The target is a DUF86 domain-containing protein from Actinomycetes. The binding site is mostly helical, with an adjoining loop, and mixes nonpolar side chains with charged ones. The binder is a nanobody of 113 residues.

Target sequence: MTDDARVSRVLDDVKQFARTAERIVGRGREAFVDPDDDIVRRAGRSVIIDVSAAVDRLPDDFRARFPDVPWRDIRDTRNYVAHQYDGVRDDLIWSTLTSHLPALVRRLCDS

Starting binder: EVQLVESGGGVVQPGGSLRLSCVASRIVWGPLKMAWYRQTPGNQRDWLATISISGSTNYADSVKGRFTVSRDNAKNTVYLQMNSLRPEDTALYYCRDLSNDYWGQGTLVTVSS

Predicted starting complex, target first:
Amino acid sequence: MTDDARVSRVLDDVKQFARTAERIVGRGREAFVDPDDDIVRRAGRSVIIDVSAAVDRLPDDFRARFPDVPWRDIRDTRNYVAHQYDGVRDDLIWSTLTSHLPALVRRLCDS
Amino acid sequence: EVQLVESGGGVVQPGGSLRLSCVASRIVWGPLKMAWYRQTPGNQRDWLATISISGSTNYADSVKGRFTVSRDNAKNTVYLQMNSLRPEDTALYYCRDLSNDYWGQGTLVTVSS
Repeated sequence: MTDDARVSRVLDDVKQFARTAERIVGRGREAFVDPDDDIVRRAGRSVIIDVSAAVDRLPDDFRARFPDVPWRDIRDTRNYVAHQYDGVRDDLIWSTLTSHLPALVRRLCDS
Repeated sequence: EVQLVESGGGVVQPGGSLRLSCVASRIVWGPLKMAWYRQTPGNQRDWLATISISGSTNYADSVKGRFTVSRDNAKNTVYLQMNSLRPEDTALYYCRDLSNDYWGQGTLVTVSS
């Protein structure tokens, strides 16, 4: 598999994850933070983990073209989301889904 | 590439207050982990304060009790509240992204009578 084909497949996956995130946040902030129902929050965390794993498959020379992307933070997302260390809050996950994932997609994929 | 922008510097009298802001680039991922530094001419940058991923803060002895770091992740912004300012606090103030080792361009604070 060529690096161009791998990049194309990864970026297609990330775009699909971003579309899923749009549907998740479309349920609304109240559904996301509902203390009695965590399904929307769990779905949001799963998308963020999937993005992190997908980005990790990108070739080093592709990532080097985007020094403004915080690659280490994206790679480390799985740790903070999965373990809830140091009181990671729903607000941080919400900001990632509503603002930062769309910005990442635009930076990597926008033509 | 500039990934951080400081603002809020200016001229203030001794005993006064200023609030500095550090705005991260639009591509931010997870909690901001940041430190504030300052530099006078001819000297190295001095560490002042750190805010960790958890929100825990730590301060240099020279500013403890006078300076406070806070964070607004929704705005991708870290703040430095500076109270009881002294002429010795006159410096160029920088924020630094500790996860990605980005620096801002600095904002000037002048404390003069």

Every structure and outcome here comes from a model's prediction, and none from experiment. Numbering runs sequentially along each chain rather than by an antibody scheme. Names such as D73 always denote target residues, while binder residues are given by position.

At the start, the binder's CDR1 loop sets W at position 29 among I74, H100, L104 and their neighbours, while CDR3 meets P70 and D73.

## Round 1: positions 54 and 100

The changes are S to D at position 54, which has no steady contact, and N to S at position 100, which rests on P70 and hydrogen-bonds to D73. Carrying both, the modelled complex appears more stable, and this design becomes the current lead.

The new D forms a backbone hydrogen bond with R89. The S keeps the old contacts and adds a bond to the D73 backbone. The pose shifts, bringing L at position 32 against D73 and D76 at the cost of some other CDR1 contacts. Either change could be responsible.

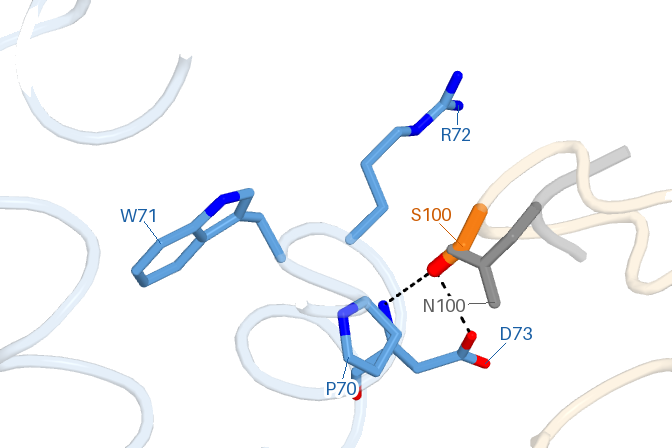
N to S at position 100 near P70 and D73, with the old side chain gray, the new one orange and target residues blue. Only one of the repeated predictions is pictured each time, with dashes for its possible hydrogen bonds; a bond that most other predictions lack is treated as absent in the text.

## Round 2: positions 28 and 32

V to I at position 28 alters a contact with P70. L to N at position 32 replaces a residue that lies against D73, D76 and T77. Introduced together, they are a large setback for predicted binding, and the lead stands.

The model finds no reliable pose. Crowding at 28 or lost nonpolar packing at 32 could be the cause.

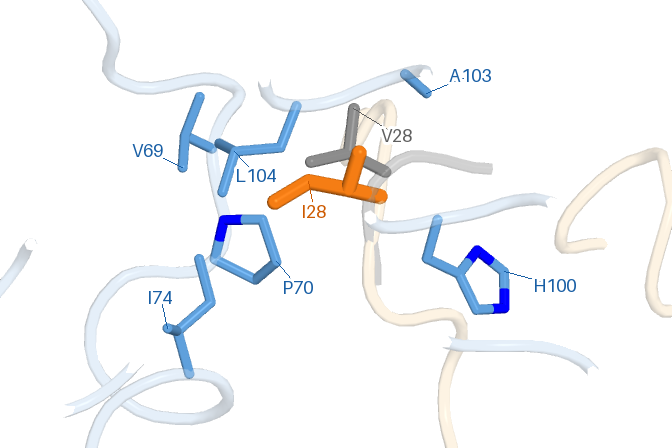
V to I at position 28, with V69, P70, A103 and L104.

## Round 3: positions 27 and 30

The changes are I to V at position 27, which grazes A103, and G to N at position 30, which grazes D73 and H100. This form is predicted to grip about as tightly as the current lead and is not kept.

The V meets V69, P70, L104 and R107, and the N hydrogen-bonds to S95 and H100. Position 29, however, loses its bond to T77, and position 32 its bond to D73, so gains and losses may cancel.

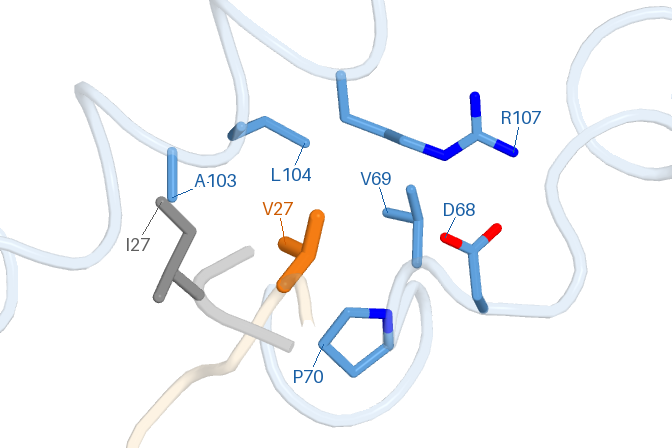
I to V at position 27 near P70, L104 and R107, with the earlier binder overlaid on the new pose.

## Round 4: positions 26 and 99

R to N at position 26 removes a salt bridge with D68, and S to W at position 99 enlarges a residue touching D73. The variant shows greatly reduced binding in the model and is dropped.

No dependable pose emerges. The indole ring may be too bulky beside D73, though the lost salt bridge could also matter.

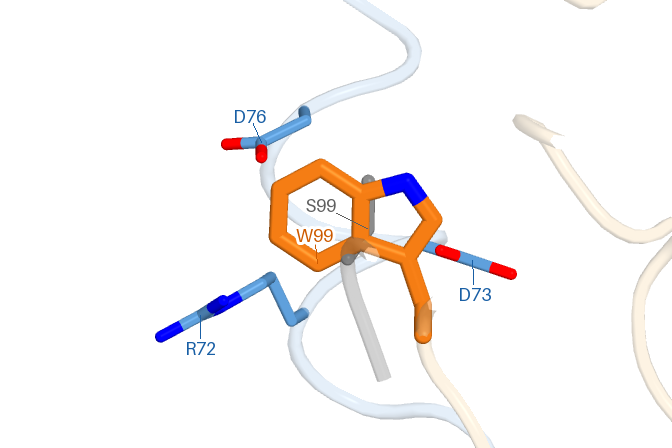
S to W at position 99, with R72, D73 and D76.

## Round 5: positions 30 and 56

G to I at position 30 adds a side chain where the binder only brushes D73 and H100. S to P at position 56 affects a residue with no steady contact. The substitutions greatly enhance predicted affinity, giving a new lead.

The I packs against H100, position 27 regains P70, and position 28 forms a backbone-to-backbone bond with D68. The P makes no steady contact either. Added packing is a plausible reason, but both changes also restrict backbone motion, and their effects cannot be separated.

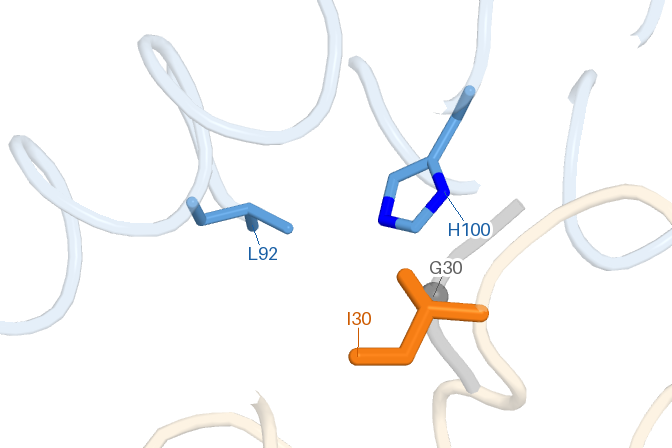
G to I at position 30, with L92 and H100.

## Round 6: positions 28 and 53

V to Y at position 28 replaces a residue nestled among D68, V69, A103, L104 and R107. I to V at position 53 trims one touching Y80 and L92. With these changes, the computed complex appears less stable than the current lead, which stays.

Both keep their neighbours, but position 28 loses its backbone bond to D68, and positions 27 and 30 slip off P70 and H100. The large ring probably displaces CDR1.

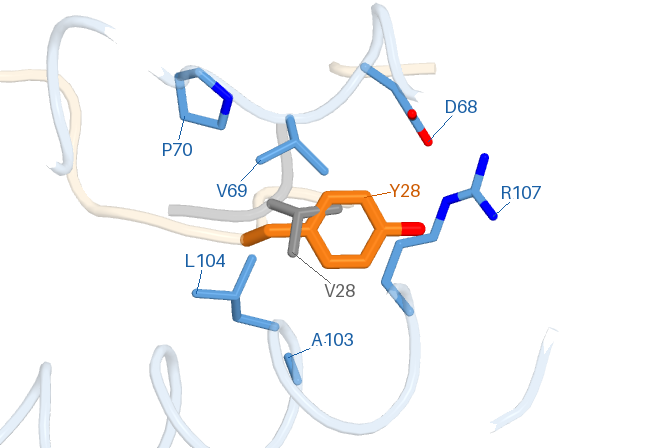
V to Y at position 28, with D68, V69, L104 and R107.

## Round 7: positions 32 and 97

The changes are L to F at position 32, which touches D73, D76, T77 and Y80, and D to E at position 97, whose negative charge lies near D73. The pair is a setback for predicted binding and is not adopted.

The F keeps the same partners and the E remains near D73, while position 102 loses a bond to the V69 backbone. A rigid ring may fit less well than L, though the contacts offer little explanation.

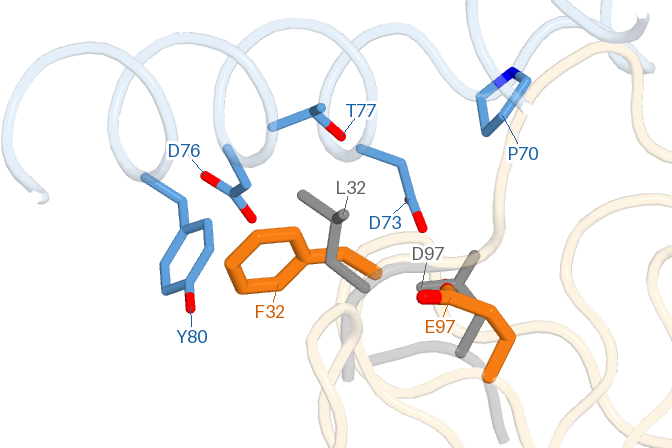
L to F at position 32 and D to E at position 97, with D73, D76, T77 and Y80.

## Round 8: positions 53 and 99

I to V at position 53, against Y80 and L92, now accompanies S to T at position 99, which has a backbone hydrogen bond with R72. This form is expected to grip more tightly and becomes the current lead.

The V keeps both partners, and the T packs against R72 and D73, perhaps helped by its extra methyl group. Neither change is isolated, but the result suggests that the Y was the liability in round 6.

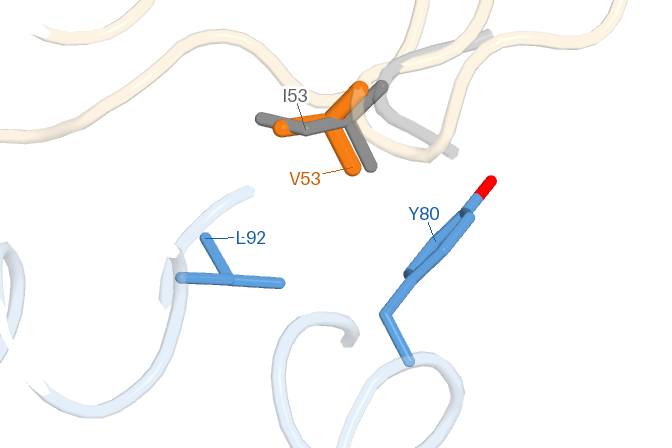
I to V at position 53, with Y80 and L92.

## Round 9: positions 27 and 52

I to L at position 27 reshapes a residue resting on P70, and S to D at position 52 charges one that skims Y80. The variant shows much weaker predicted binding, so the lead holds.

The L trades P70 for A103 and R107, and the D finds no steady partner. Altered branching or an unpaired charge may be costly, but these modest contact differences do not explain so large a drop.

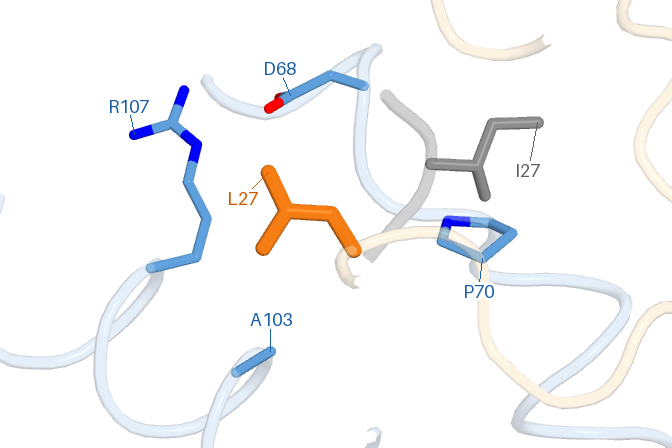
I to L at position 27, with P70, A103 and R107.

## Round 10: positions 29 and 100

W to L at position 29 shrinks a residue that touches P70, D73, I74, T96, H100 and L104 and hydrogen-bonds to T77. S to N at position 100 restores the original residue beside P70 and D73. The substitutions sharply reduce predicted affinity and are discarded.

The model cannot place this binder with confidence. Since the starting design accommodates N, suspicion falls on the L, which offers neither the indole's broad surface nor its hydrogen-bond donor.

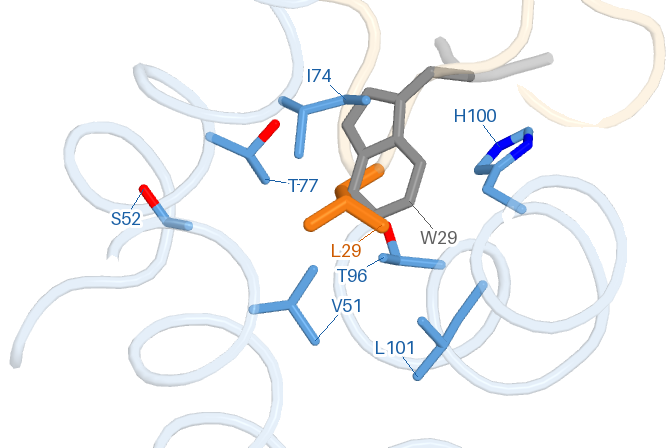
W to L at position 29, overlaid on the earlier pose, with I74, T77, T96 and H100.

## Round 11: positions 30 and 54

I to N at position 30 makes the contact with H100 polar. D to W at position 54 replaces a residue that now lies against Y80 and forms a salt bridge with R89. Carrying both, the modelled complex appears far less stable, and the lead remains.

The N hydrogen-bonds to S95 and H100, while the W touches Y80 and Q84 but leaves R89. The new bonds seem not to repay the loss of the salt bridge and the nonpolar side chain at 30.

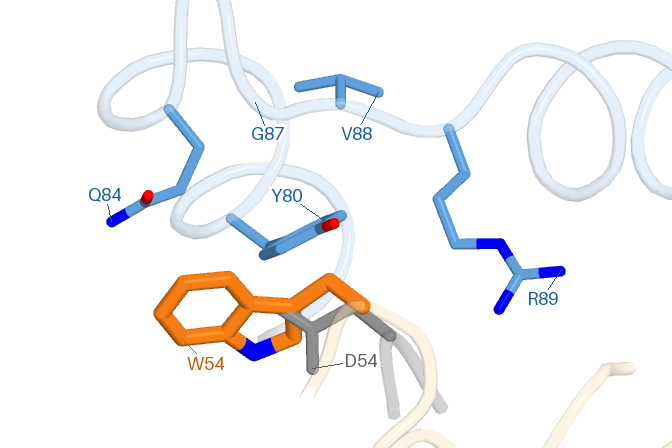
D to W at position 54, with Y80, Q84 and R89.

## Round 12: positions 54 and 102

D to Q at position 54 neutralizes the partner of R89. Y to D at position 102 removes a residue that covers P67 and P70 and hydrogen-bonds to the backbone of P67 and V69. Together they are a major setback for computed binding and are not kept.

The Q bonds to Q84 and the Y80 backbone, but the D has no steady contact. Two anchors are lost at once, and both losses probably count.

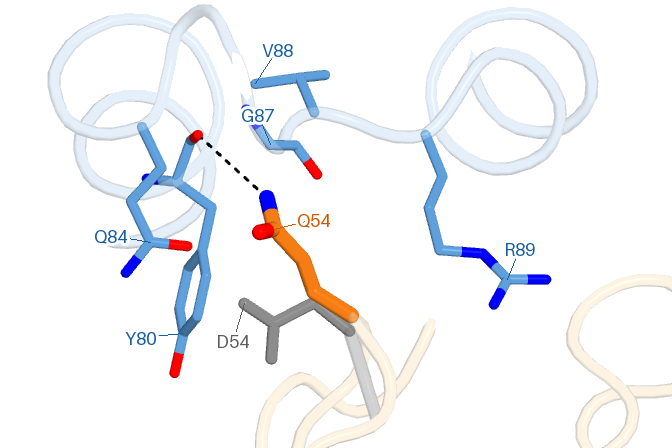
D to Q at position 54, with Y80, Q84 and R89.

## Round 13: positions 99 and 102

The changes are T to D at position 99, against R72 and D73, and Y to M at position 102, on the P67 to P70 loop. This form is predicted to grip less tightly, leaving the lead in place.

The D sits near D73 and D76, where repulsion is likely. The M touches D68 and P70 but lacks the hydrogen bonds of the Y. Position 54 also loses its salt bridge.

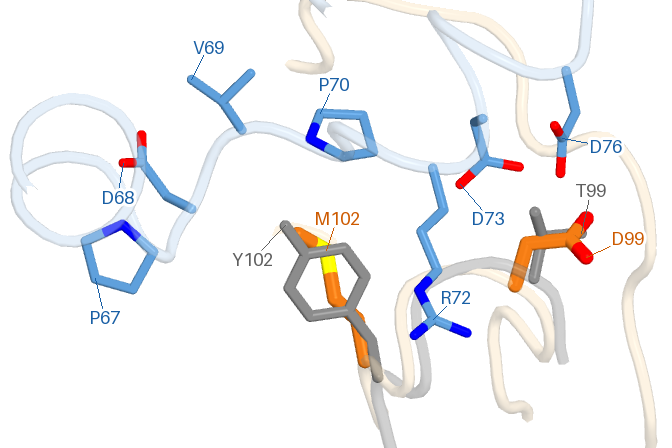
T to D at position 99 and Y to M at position 102, with D68, P70, D73 and D76.

## Round 14: positions 26 and 97

R to F at position 26 replaces a residue that now only grazes D68, and D to S at position 97 removes the negative charge near D73. The variant shows essentially unchanged binding in the model and is not carried forward.

The F and S only skim D68 and D73, respectively. Both positions seem peripheral, and relieving this repulsion brings no evident gain.

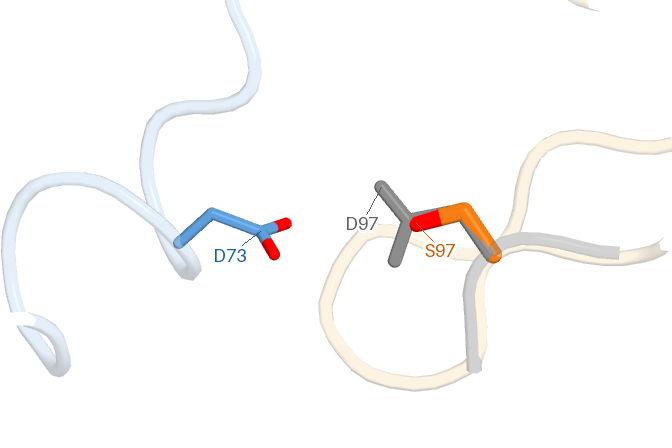
D to S at position 97, with D73.

## Round 15: positions 28 and 32

V to W at position 28 enlarges a residue against L104 and R107. L to N at position 32 again alters the contact with D73, D76, T77 and Y80. The substitutions greatly reduce expected affinity, and the lead is retained.

As in round 2, no reliable pose is found. The shared N is a suspect, although both rounds also add bulk at 28.

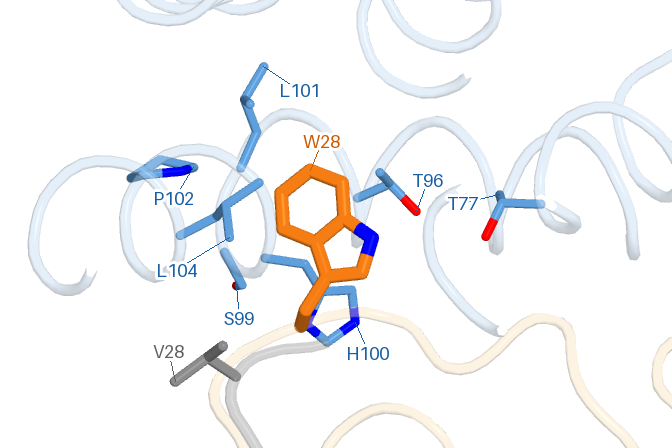
V to W at position 28, overlaid on the earlier pose, with T96, H100 and L104.

## Round 16: positions 30 and 97

I to V at position 30 shortens the residue on H100, and D to E at position 97 lengthens the one near D73. With both, the computed complex appears about as stable as the current lead, which is kept.

The V still meets H100, so a smaller branched side chain seems sufficient. The E stays near D73, and its apparent harmlessness points to the F as the problem in round 7.

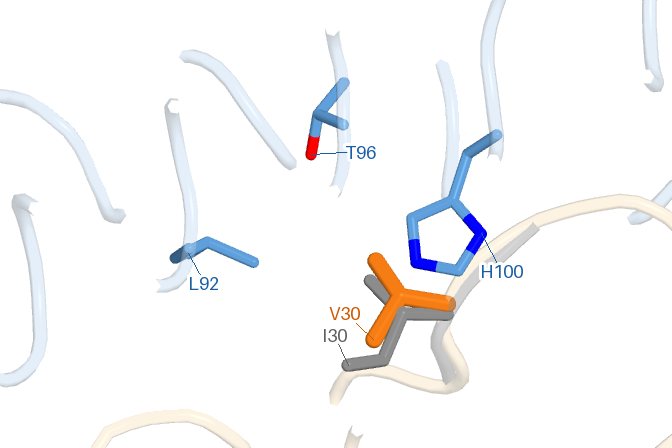
I to V at position 30, with L92, T96 and H100.

## Round 17: positions 27 and 102

The changes are I to V at position 27, which rests on P70, and Y to R at position 102, which holds the same loop. Introduced into this binder, they are a large setback for predicted binding and are set aside.

Neither new residue makes steady contact, so both holds on the loop disappear. Because V is tolerated in round 3, albeit in an earlier lead, losing the Y is the likelier cause.

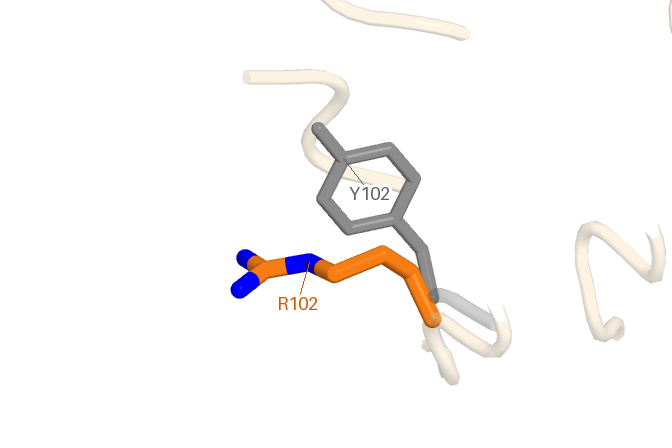
Y to R at position 102, with the earlier binder overlaid on the new pose and no target residues drawn.

## What the predictions favor

The best design is the lead from round 8, with a confidently modelled interface and far better predicted binding than the start. It carries I at position 30, V at 53, D at 54, P at 56, T at 99 and S at 100.

Final binder: EVQLVESGGGVVQPGGSLRLSCVASRIVWIPLKMAWYRQTPGNQRDWLATISVDGPTNYADSVKGRFTVSRDNAKNTVYLQMNSLRPEDTALYYCRDLTSDYWGQGTLVTVSS

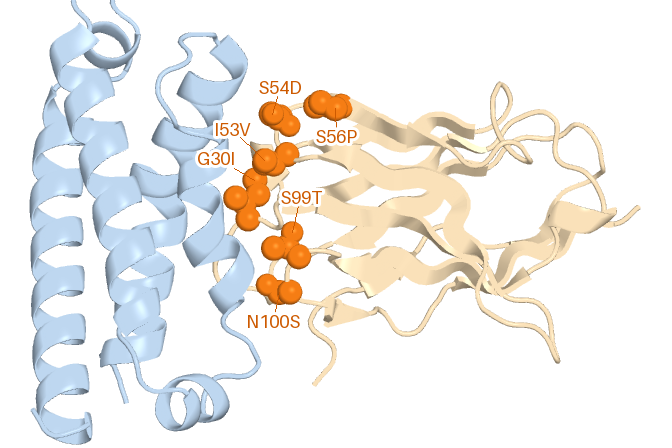
The final complex, with the target pale blue, the binder pale orange and the side chains that differ from the start as orange spheres.

Because the changes come in pairs, preferences at single positions are inferences. The predictions favor a nonpolar CDR1 centred on W at position 29, which spans I74, H100 and L104 and bonds to T77. Around it they favor I at 27 on P70, a compact V at 28, I or V at 30 on H100, and L at 32 along the helix from D73 to Y80.

In CDR2, they favor a branched nonpolar residue at 53 against Y80 and L92, and an acidic one at 54 facing R89. In CDR3, small hydroxyl-bearing residues suit 99 and 100 beside D73, and Y at 102 supplies both packing and hydrogen bonds to the target's loop. Positions 26 and 97 appear more permissive.

Designs fare worse in the model when they add bulk at 28, put N or F at 32, place W or an acid at 99, give up the charge at 54, or lose the aromatic residue at 29 or 102.